# Mutating a minibinder against a carrier domain-containing protein

The target is a carrier domain-containing protein from Alphaproteobacteria, or possibly one domain of it.

Target sequence: MADLNESYIIDLRRALVEAICMVSAQRQEAASGNKGDTLFIGSAEVSEVLVLLLSEFVEGVPDLRTPADVRRMSDIIGKKIRLNIADIRRGRTETGARPTSSIVIRGN

Starting binder sequence: ESYIAIRLADLIDAAVDARSPEEAERRALALARRRGIRGSLAFVQLVLSVYRRADFPEPPTREELREAFDEFLRSN

The predicted pose of the binder on its target:
């Protein structure tokens, strides 16, 4: 498995999450004029955008040529998503749970 | 409708009296887990972003944090 650049991943994650928050806040304020005590982030819309972005970068992977190759990659990504969801849920229900979930995107 | 909801009160609780962006980040993650806050990545990032952009010379008070979060969310 190739070593991923952890600092690059952290920087990307932070920038992307910040952008999601900022856009959500801007649209919420524009739509209602309500500054409110709560920021709402549209999970369905965010998920749709992230799937599109992921698809763009996955399509560029070398040796991803046949429908079978695409199906295999989709299965790998699906497994990572399930494991990450489990980690997120575990952290919410346990005192002293890990500070952050690990996300492995490539090399499995 | 599918939403992650992040409350200003929780953001302030997480960040109050933190001495650095890194401490604020650690506190925010811990509070998100302790309170079962959904969208912990967004929650933690908001705290971190405000700390980095506000560049507080001393650990901020609750009112300073309220103003900083209001300004951050309004201006963006």
């Amino acid at each position: 498995m190739a070593d991923l650049n952890e600092s690059y991943i952290i920087d990307l994650r932070r920038a992307l999450v910040e952008a999601i928050c900022m856009v959500s806040a801007q649209r919420q304020e524009a739509a209602s004029g309500n500054k409110g005590d709560t920021l709402f982030i549209g999970s369905a819309e965010v998920s749709e955008v992230l799937v599109l972005l992921l698809s763009e970068f996955v399509e560029g992977v070398p040796d991803l040529r046949t429908p079978a190759d695409v199906r295999r990659m989709s299965d790998i990504i699906g497994k990572k998503i399930r494991l990450n969801i489990a980690d997120i849920r575990r952290g919410r229900t346990e005192t002293g749970a890990r500070p952050t979930s690990s996300i492995v995107i490539r090399g499995n | 409708e599918s939403y992650i909801a992040i409350r200003l009160a929780d953001l302030i609780d997480a960040a109050v009296d933190a001495r650095s962006p890194e401490e604020a980040e650690r506190r925010a993650l811990a509070l998100a887990r302790r309170r079962g806050i959904r969208g912990s990545l967004a929650f933690v990032q908001l705290v971190l972003s405000v700390y980095r952009r506000a560049d507080f010379p001393e650990p901020p008070t609750r009112e300073e944090l309220r103003e900083a979060f209001d300004e951050f969310l309004r201006s963006n």

The structures described here, and the effect of every mutation, are inferred from computation rather than measured.

Round 1. F72L and S75G together are favored by the calculation over the starting binder. In the binder's fourth helix, Phe72 lies against target Glu18 and Met22, whereas the smaller leucine keeps only Glu18. Gly75, in the following loop, grazes target Met22, where serine had no stable contact. Binder Leu73 also gains target Cys21, though binder Glu25 loses its salt bridge to target Arg14. Less bulk may let this helix settle better, but neither mutation can take sole credit. This variant becomes the working design.

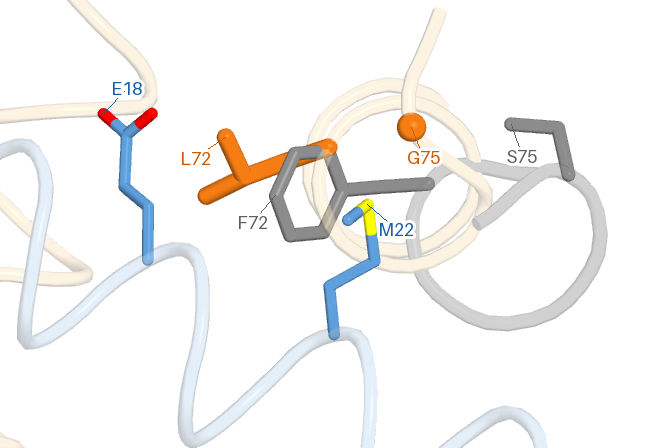
F72L and S75G beside target Glu18 and Met22, with old side chains in gray, new ones in orange and target residues in blue. Each close-up shows one of several predicted models, with close polar atoms joined by dashes; only those that persist from model to model count as bonds in the text.

Round 2. The calculation strongly disfavors L8R with Q45E. Binder position 8, in the first helix, keeps its backbone hydrogen bond to target Asp37. In the third helix, Gln45 rests on target Arg14 and Val17; glutamate keeps Val17 and forms salt bridges with target Arg13, Arg14 and Arg98. These attractive contacts do not explain the result. Possibly losing Leu8 harms the binder's own packing, or partly burying a charge costs more than the bridges repay. Neither mutation is kept.

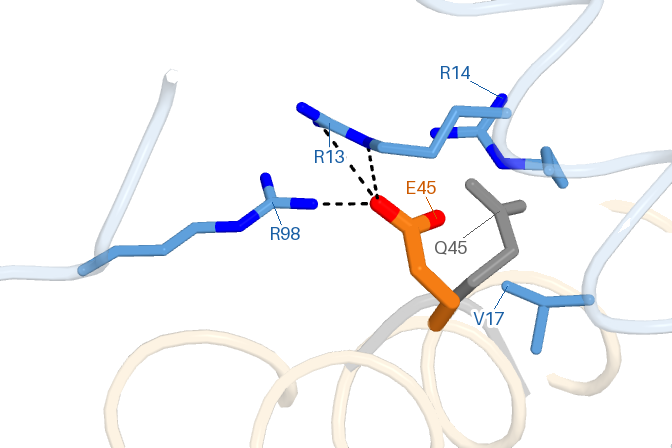
Q45E with target Arg13, Arg14, Val17 and Arg98.

Round 3. Y51W paired with L72F is disfavored, leaving the working design unchanged. Binder position 51, in the third helix, has no lasting target contact as either tyrosine or tryptophan. The restored Phe72 meets target Glu18 just as leucine does, while binder Arg52 stops leaning on target Arg14. Both mutations add bulk without adding contacts, which may unsettle the helices.

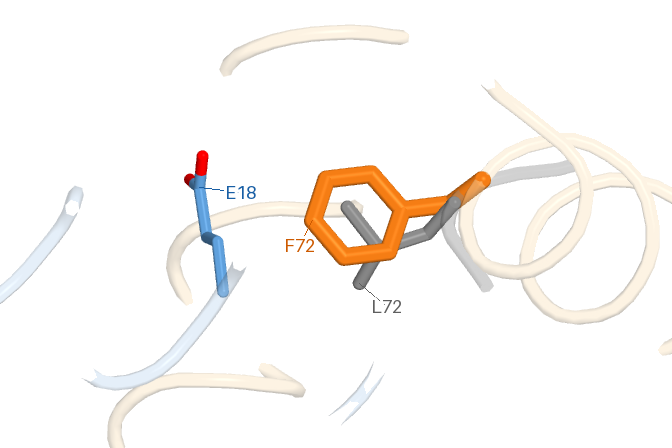
L72F next to target Glu18.

Round 4. I6E and R53I are strongly disfavored, and both are dropped. Ile6 belongs to the binder's strand, which pairs with a target strand, and its backbone hydrogen-bonds to target Leu39. Binder Arg53, in the third helix, has no consistent target partner. The variant cannot be placed reliably, so its contacts are unknown. A plausible cause is that charged glutamate supports the pairing less well than isoleucine, which is hydrophobic and well suited to strands.

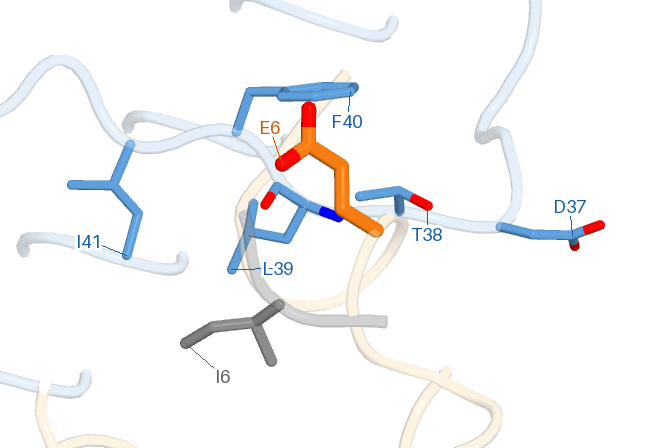
I6E laid onto the working design's pose, with target Asp37 through Ile41.

Round 5. Combining I4V with I6G is strongly disfavored. In the working design, Ile4 and Ile6 form backbone hydrogen bonds with target Ile41 and Leu39, respectively; the variant has no dependable arrangement on the target. Valine trims just one carbon, but glycine removes a whole side chain and makes the backbone flexible. I6G is thus the likelier cause, though it is not tested alone. The pair is discarded.

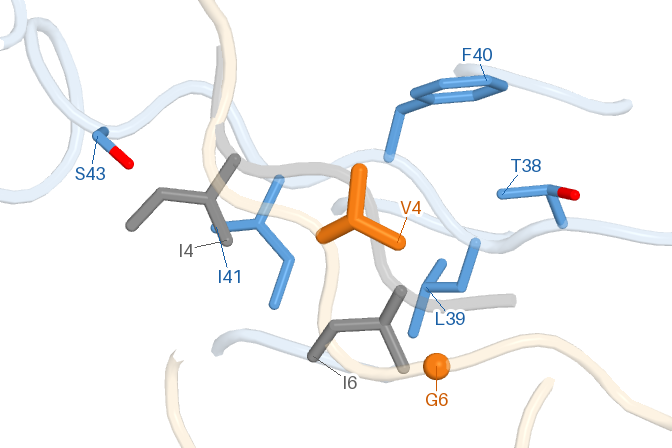
I4V and I6G alongside target Thr38, Leu39, Phe40, Ile41 and Ser43.

Round 6. A42E and Q45W, both in the binder's third helix, are strongly disfavored. Ala42 only brushes target Val17, and glutamate presses against it more fully. Trp45 retains glutamine's contacts with target Arg14 and Val17 and adds Arg13. More contact need not mean a better match: a carboxylate is a poor partner for nonpolar valine, and tryptophan may be too large here. The working design stands.

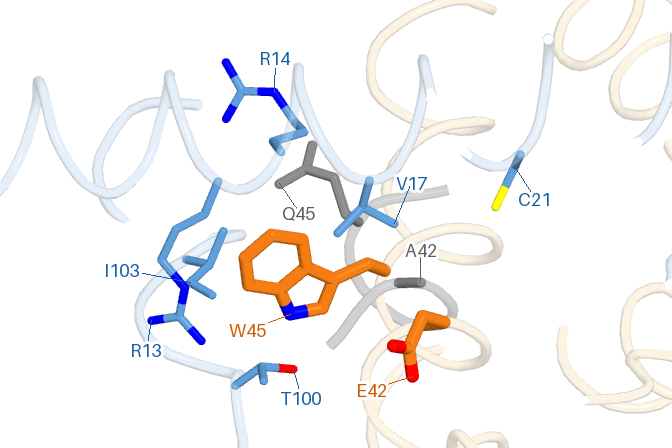
Q45W and A42E among target Arg13, Arg14, Val17, Cys21, Thr100 and Ile103.

Round 7. With L29N and Q45K, the binder is strongly disfavored by the calculation. Position 29, in its second helix, makes no regular target contact before or after. Lys45 holds on to target Val17 but loses Arg14, perhaps through repulsion between positive charges. Acidic, aromatic and basic replacements have now all fared badly, suggesting that neutral, modestly sized glutamine fits best, although each came with another mutation. Both changes are set aside.

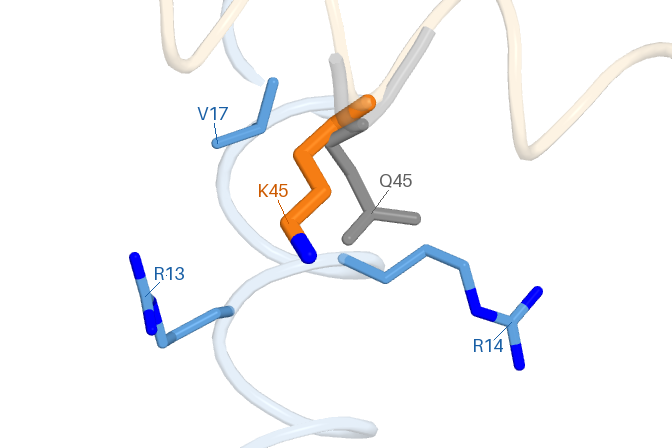
Q45K near target Arg13, Arg14 and Val17.

Round 8. E1N with Y3T is neither favored nor disfavored. The binder's first residue stays free of stable target contacts. In the strand, Tyr3 spans target Phe40, Ile41 and Gly42, whereas threonine reaches only Phe40. Elsewhere, binder Arg33 gains a hydrogen bond to the backbone of target Gly91. The aromatic ring appears dispensable, perhaps because threonine also suits strands. The mutations are not carried forward.

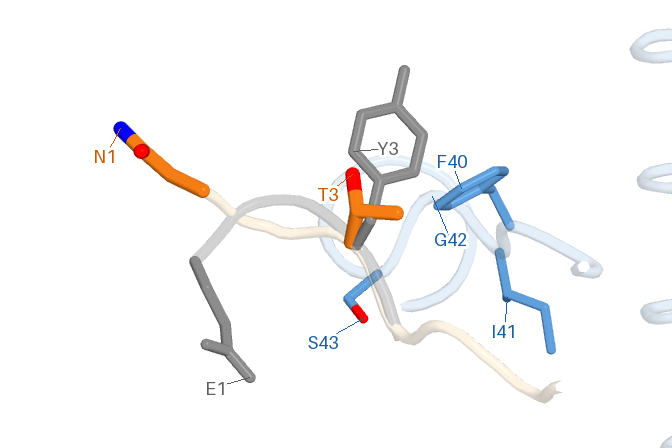
Y3T and E1N with target Phe40, Ile41, Gly42 and Ser43.

Round 9. The calculation strongly disfavors Q45E combined with R52E. In the binder's third helix, Gln45 and Arg52 both lie against target Arg14, the latter despite sharing its positive charge. Two glutamates might seem a natural complement, yet the variant yields no trustworthy complex to inspect. The original packing may matter more than charge matching, and both residues stay as they were.

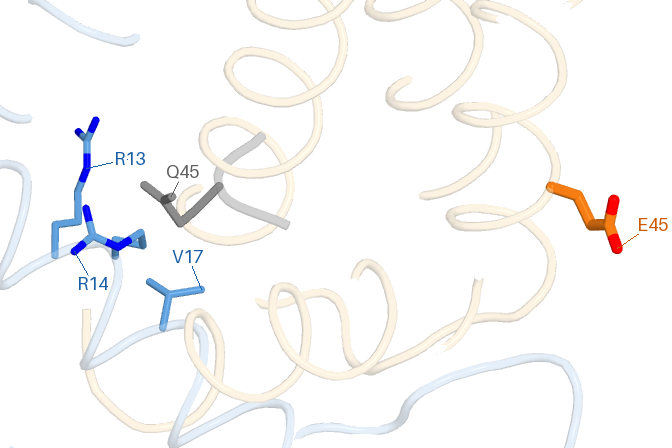
Q45E laid onto the working design's pose, with target Arg13, Arg14 and Val17.

Round 10. R7E and L41D are disfavored. On the binder's strand, Arg7 skims target Asp37 and Thr38, while glutamate hydrogen-bonds to Thr38. In the third helix, Asp41 turns leucine's faint contact with target Arg13 into a salt bridge. However, binder Gln45 loses its contact with target Arg14. The new polar bonds may not repay that loss and the cost of stripping water from charged groups. Neither mutation is retained.

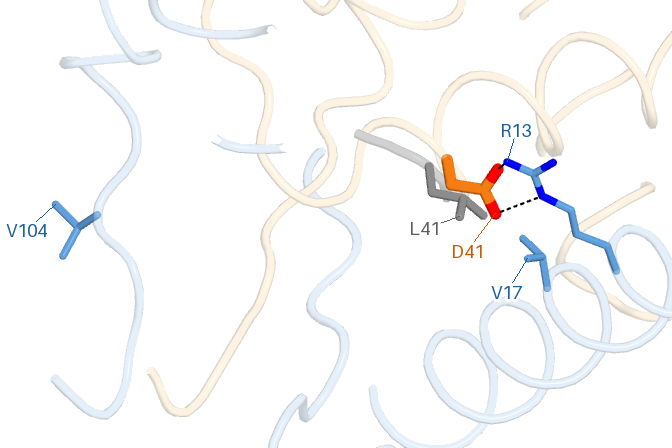
L41D beside target Arg13, Val17 and Val104.

Round 11. Together, I6P and R74K are strongly disfavored and go no further. Binder Arg74, in the fourth helix, sits near target Lys35, and lysine would preserve that like-charge pairing. Proline is more drastic, as it lacks the amide hydrogen used in strand pairing, at a position whose backbone bonds to target Leu39. As in the earlier rounds replacing Ile6, no reliable placement emerges, which points to the strand as the sensitive element.

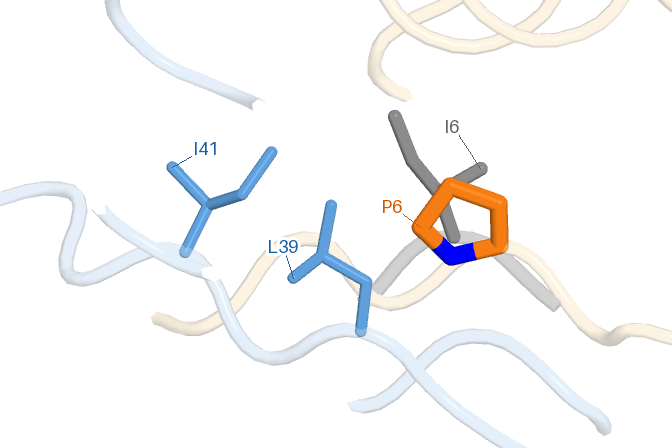
I6P opposite target Leu39 and Ile41.

Round 12. S2A with L41D is strongly disfavored by the calculation. Ser2, just ahead of the binder's strand, has two hydrogen bonds with target Ser43, and alanine keeps only the one between backbones. Asp41 again bridges to target Arg13. The helical contacts also shift: binder Arg52 trades target Arg14 for a salt bridge with Glu18, and binder Leu73 leaves target Cys21. Two setbacks cast suspicion on L41D, though the lost serine bond may contribute. The working design is unchanged.

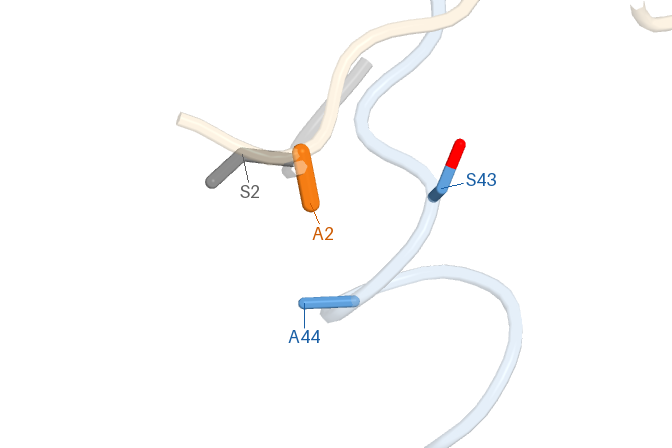
S2A next to target Ser43 and Ala44.

Round 13. Introducing L41R and G75A is strongly disfavored, so neither is adopted. Where Leu41 hardly reaches target Arg13, arginine lies directly against it, bringing like charges together. Ala75 contacts target Gln26 in place of glycine's light touch on Met22. Repulsion may contribute, but since aspartate variants also fare poorly, the broader inference is that binder position 41 prefers an uncharged, hydrophobic side chain.

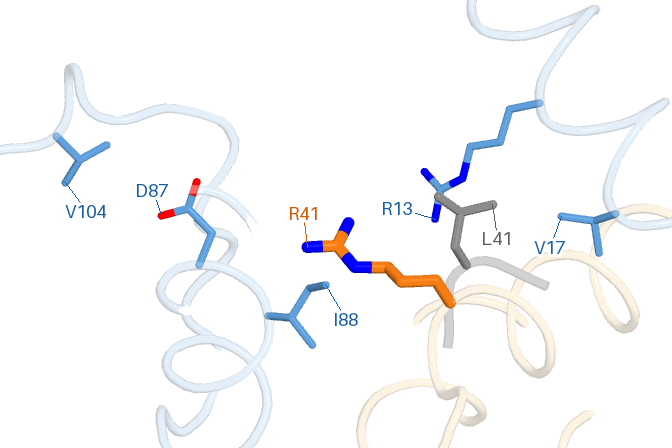
L41R among target Arg13, Val17, Asp87, Ile88 and Val104.

Round 14. For R33K with G36Q, the calculation shows no clear preference. Arg33, in the binder's second helix, grazes target Gly91, Arg92 and Gly96, whereas lysine hydrogen-bonds to the backbone of target Glu94. In the adjoining binder loop, Gln36 bonds to the backbone of target Arg92, which glycine only brushes. These bonds probably gain little over bonds to water, and the working design stays the same.

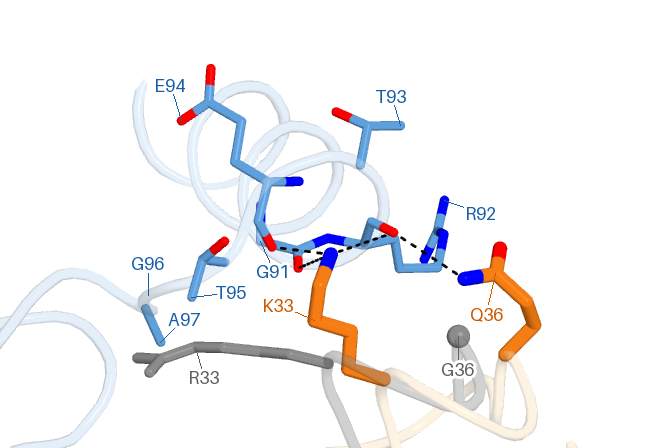
R33K and G36Q with the target segment from Gly91 to Ala97.

Round 15. I4L and G75A are disfavored. Leu4 preserves the binder strand's backbone bond to target Ile41 and adds a hydrogen bond with Ser43, while Ala75 again meets target Gln26. The contacts offer no clear explanation. Isoleucine, branched close to the backbone, may hold the strand better, or glycine may permit a useful loop shape at position 75. Both mutations are left behind.

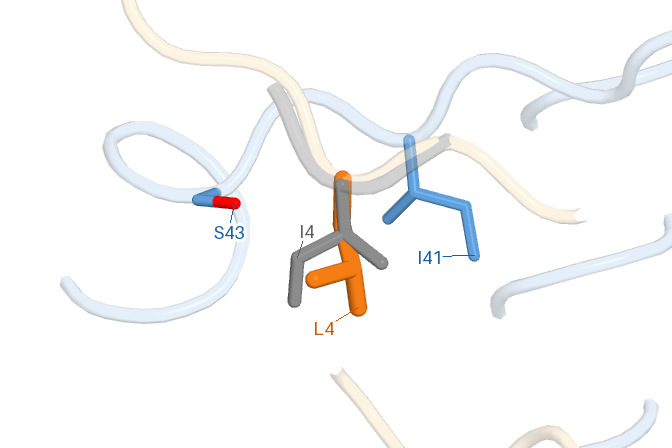
I4L beside target Ile41 and Ser43.

Round 16. L29R and A42I are favored by the calculation. Binder position 29 still has no settled target contact. In the third helix, where Ala42 scarcely reaches target Val17, isoleucine nestles against both Val17 and Ile41 of the target. It appears to fill a nonpolar space between the target's helix and strand, consistent with the poor showing of the glutamate variant in round 6. An indirect contribution from Arg29 cannot be excluded. Both mutations join the working design.

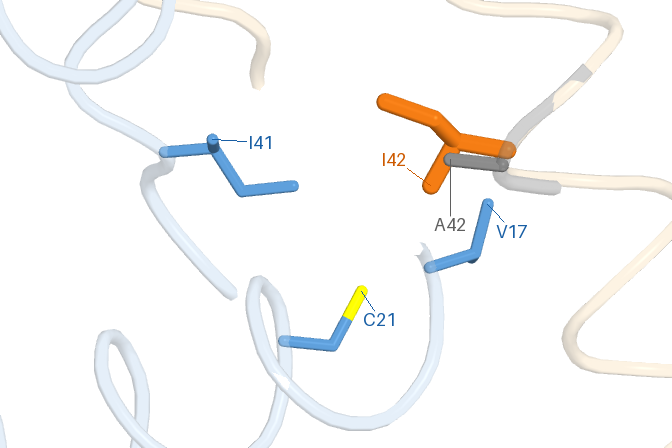
A42I with target Val17, Cys21 and Ile41.

Round 17. R7Y with L72F is disfavored relative to the updated working design. On the binder's strand, Tyr7 rests on target Thr38, which arginine only skims, and Phe72 adds target Met22 to its Glu18 contact. Binder Arg74 gains a salt bridge with target Glu29, but binder Arg52 loses its packing against target Arg14. The same loss accompanies Phe72 in round 3, hinting that the larger ring shifts the neighboring helix. Neither mutation is kept.

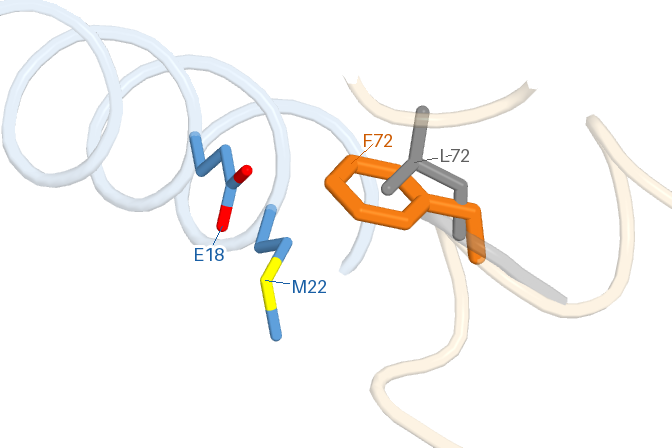
L72F near target Glu18 and Met22.

The best design overall comes from round 16 and carries L29R, A42I, F72L and S75G. The calculation strongly favors it over the starting binder, and its interface is predicted with confidence.

Final binder sequence: ESYIAIRLADLIDAAVDARSPEEAERRARALARRRGIRGSLIFVQLVLSVYRRADFPEPPTREELREAFDELLRGN

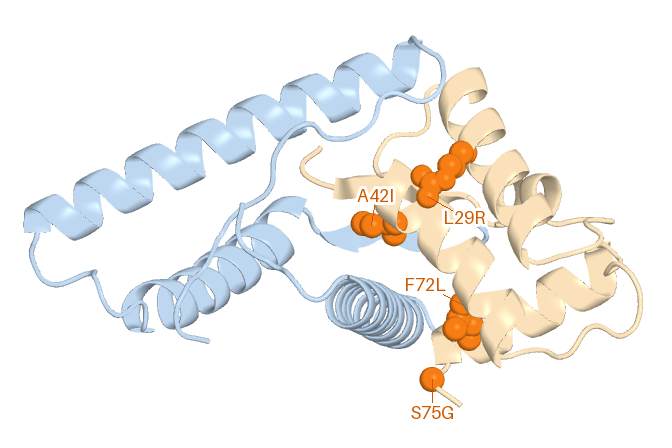
The whole final complex, with the target in pale blue, the binder in pale orange and side chains that differ from the start as orange spheres.

Because mutations came in pairs, the preferences of individual positions remain inferences. The predictions favor a binder that extends the target's strand, with binder Ser2, Ile4, Ile6 and Leu8 making backbone hydrogen bonds to target Ser43, Ile41, Leu39 and Asp37, respectively. Isoleucine is preferred at positions 4 and 6, and glutamate, glycine and proline are best avoided at 6. Binder Tyr3 and Ala5 cover target Phe40, with threonine tolerated at position 3.

Against the target's helix, the predictions favor well-fitted, mostly uncharged side chains. Hydrophobic Ile42 meets target Val17 and Ile41, neutral Gln45 lies across target Arg14 and Val17, and Leu46 and Leu73 cover target Cys21. Binder Ser49 hydrogen-bonds to target Glu18, and binder Arg52 rests on target Arg14 despite its charge. Leucine is preferred to phenylalanine at binder position 72, and glycine to alanine at 75. The predictions discourage charges at binder positions 41, 42 and 45, even where salt bridges form, as well as a bulky ring at 45, and they show no clear reward for extra hydrogen bonds around target Arg92 and Glu94.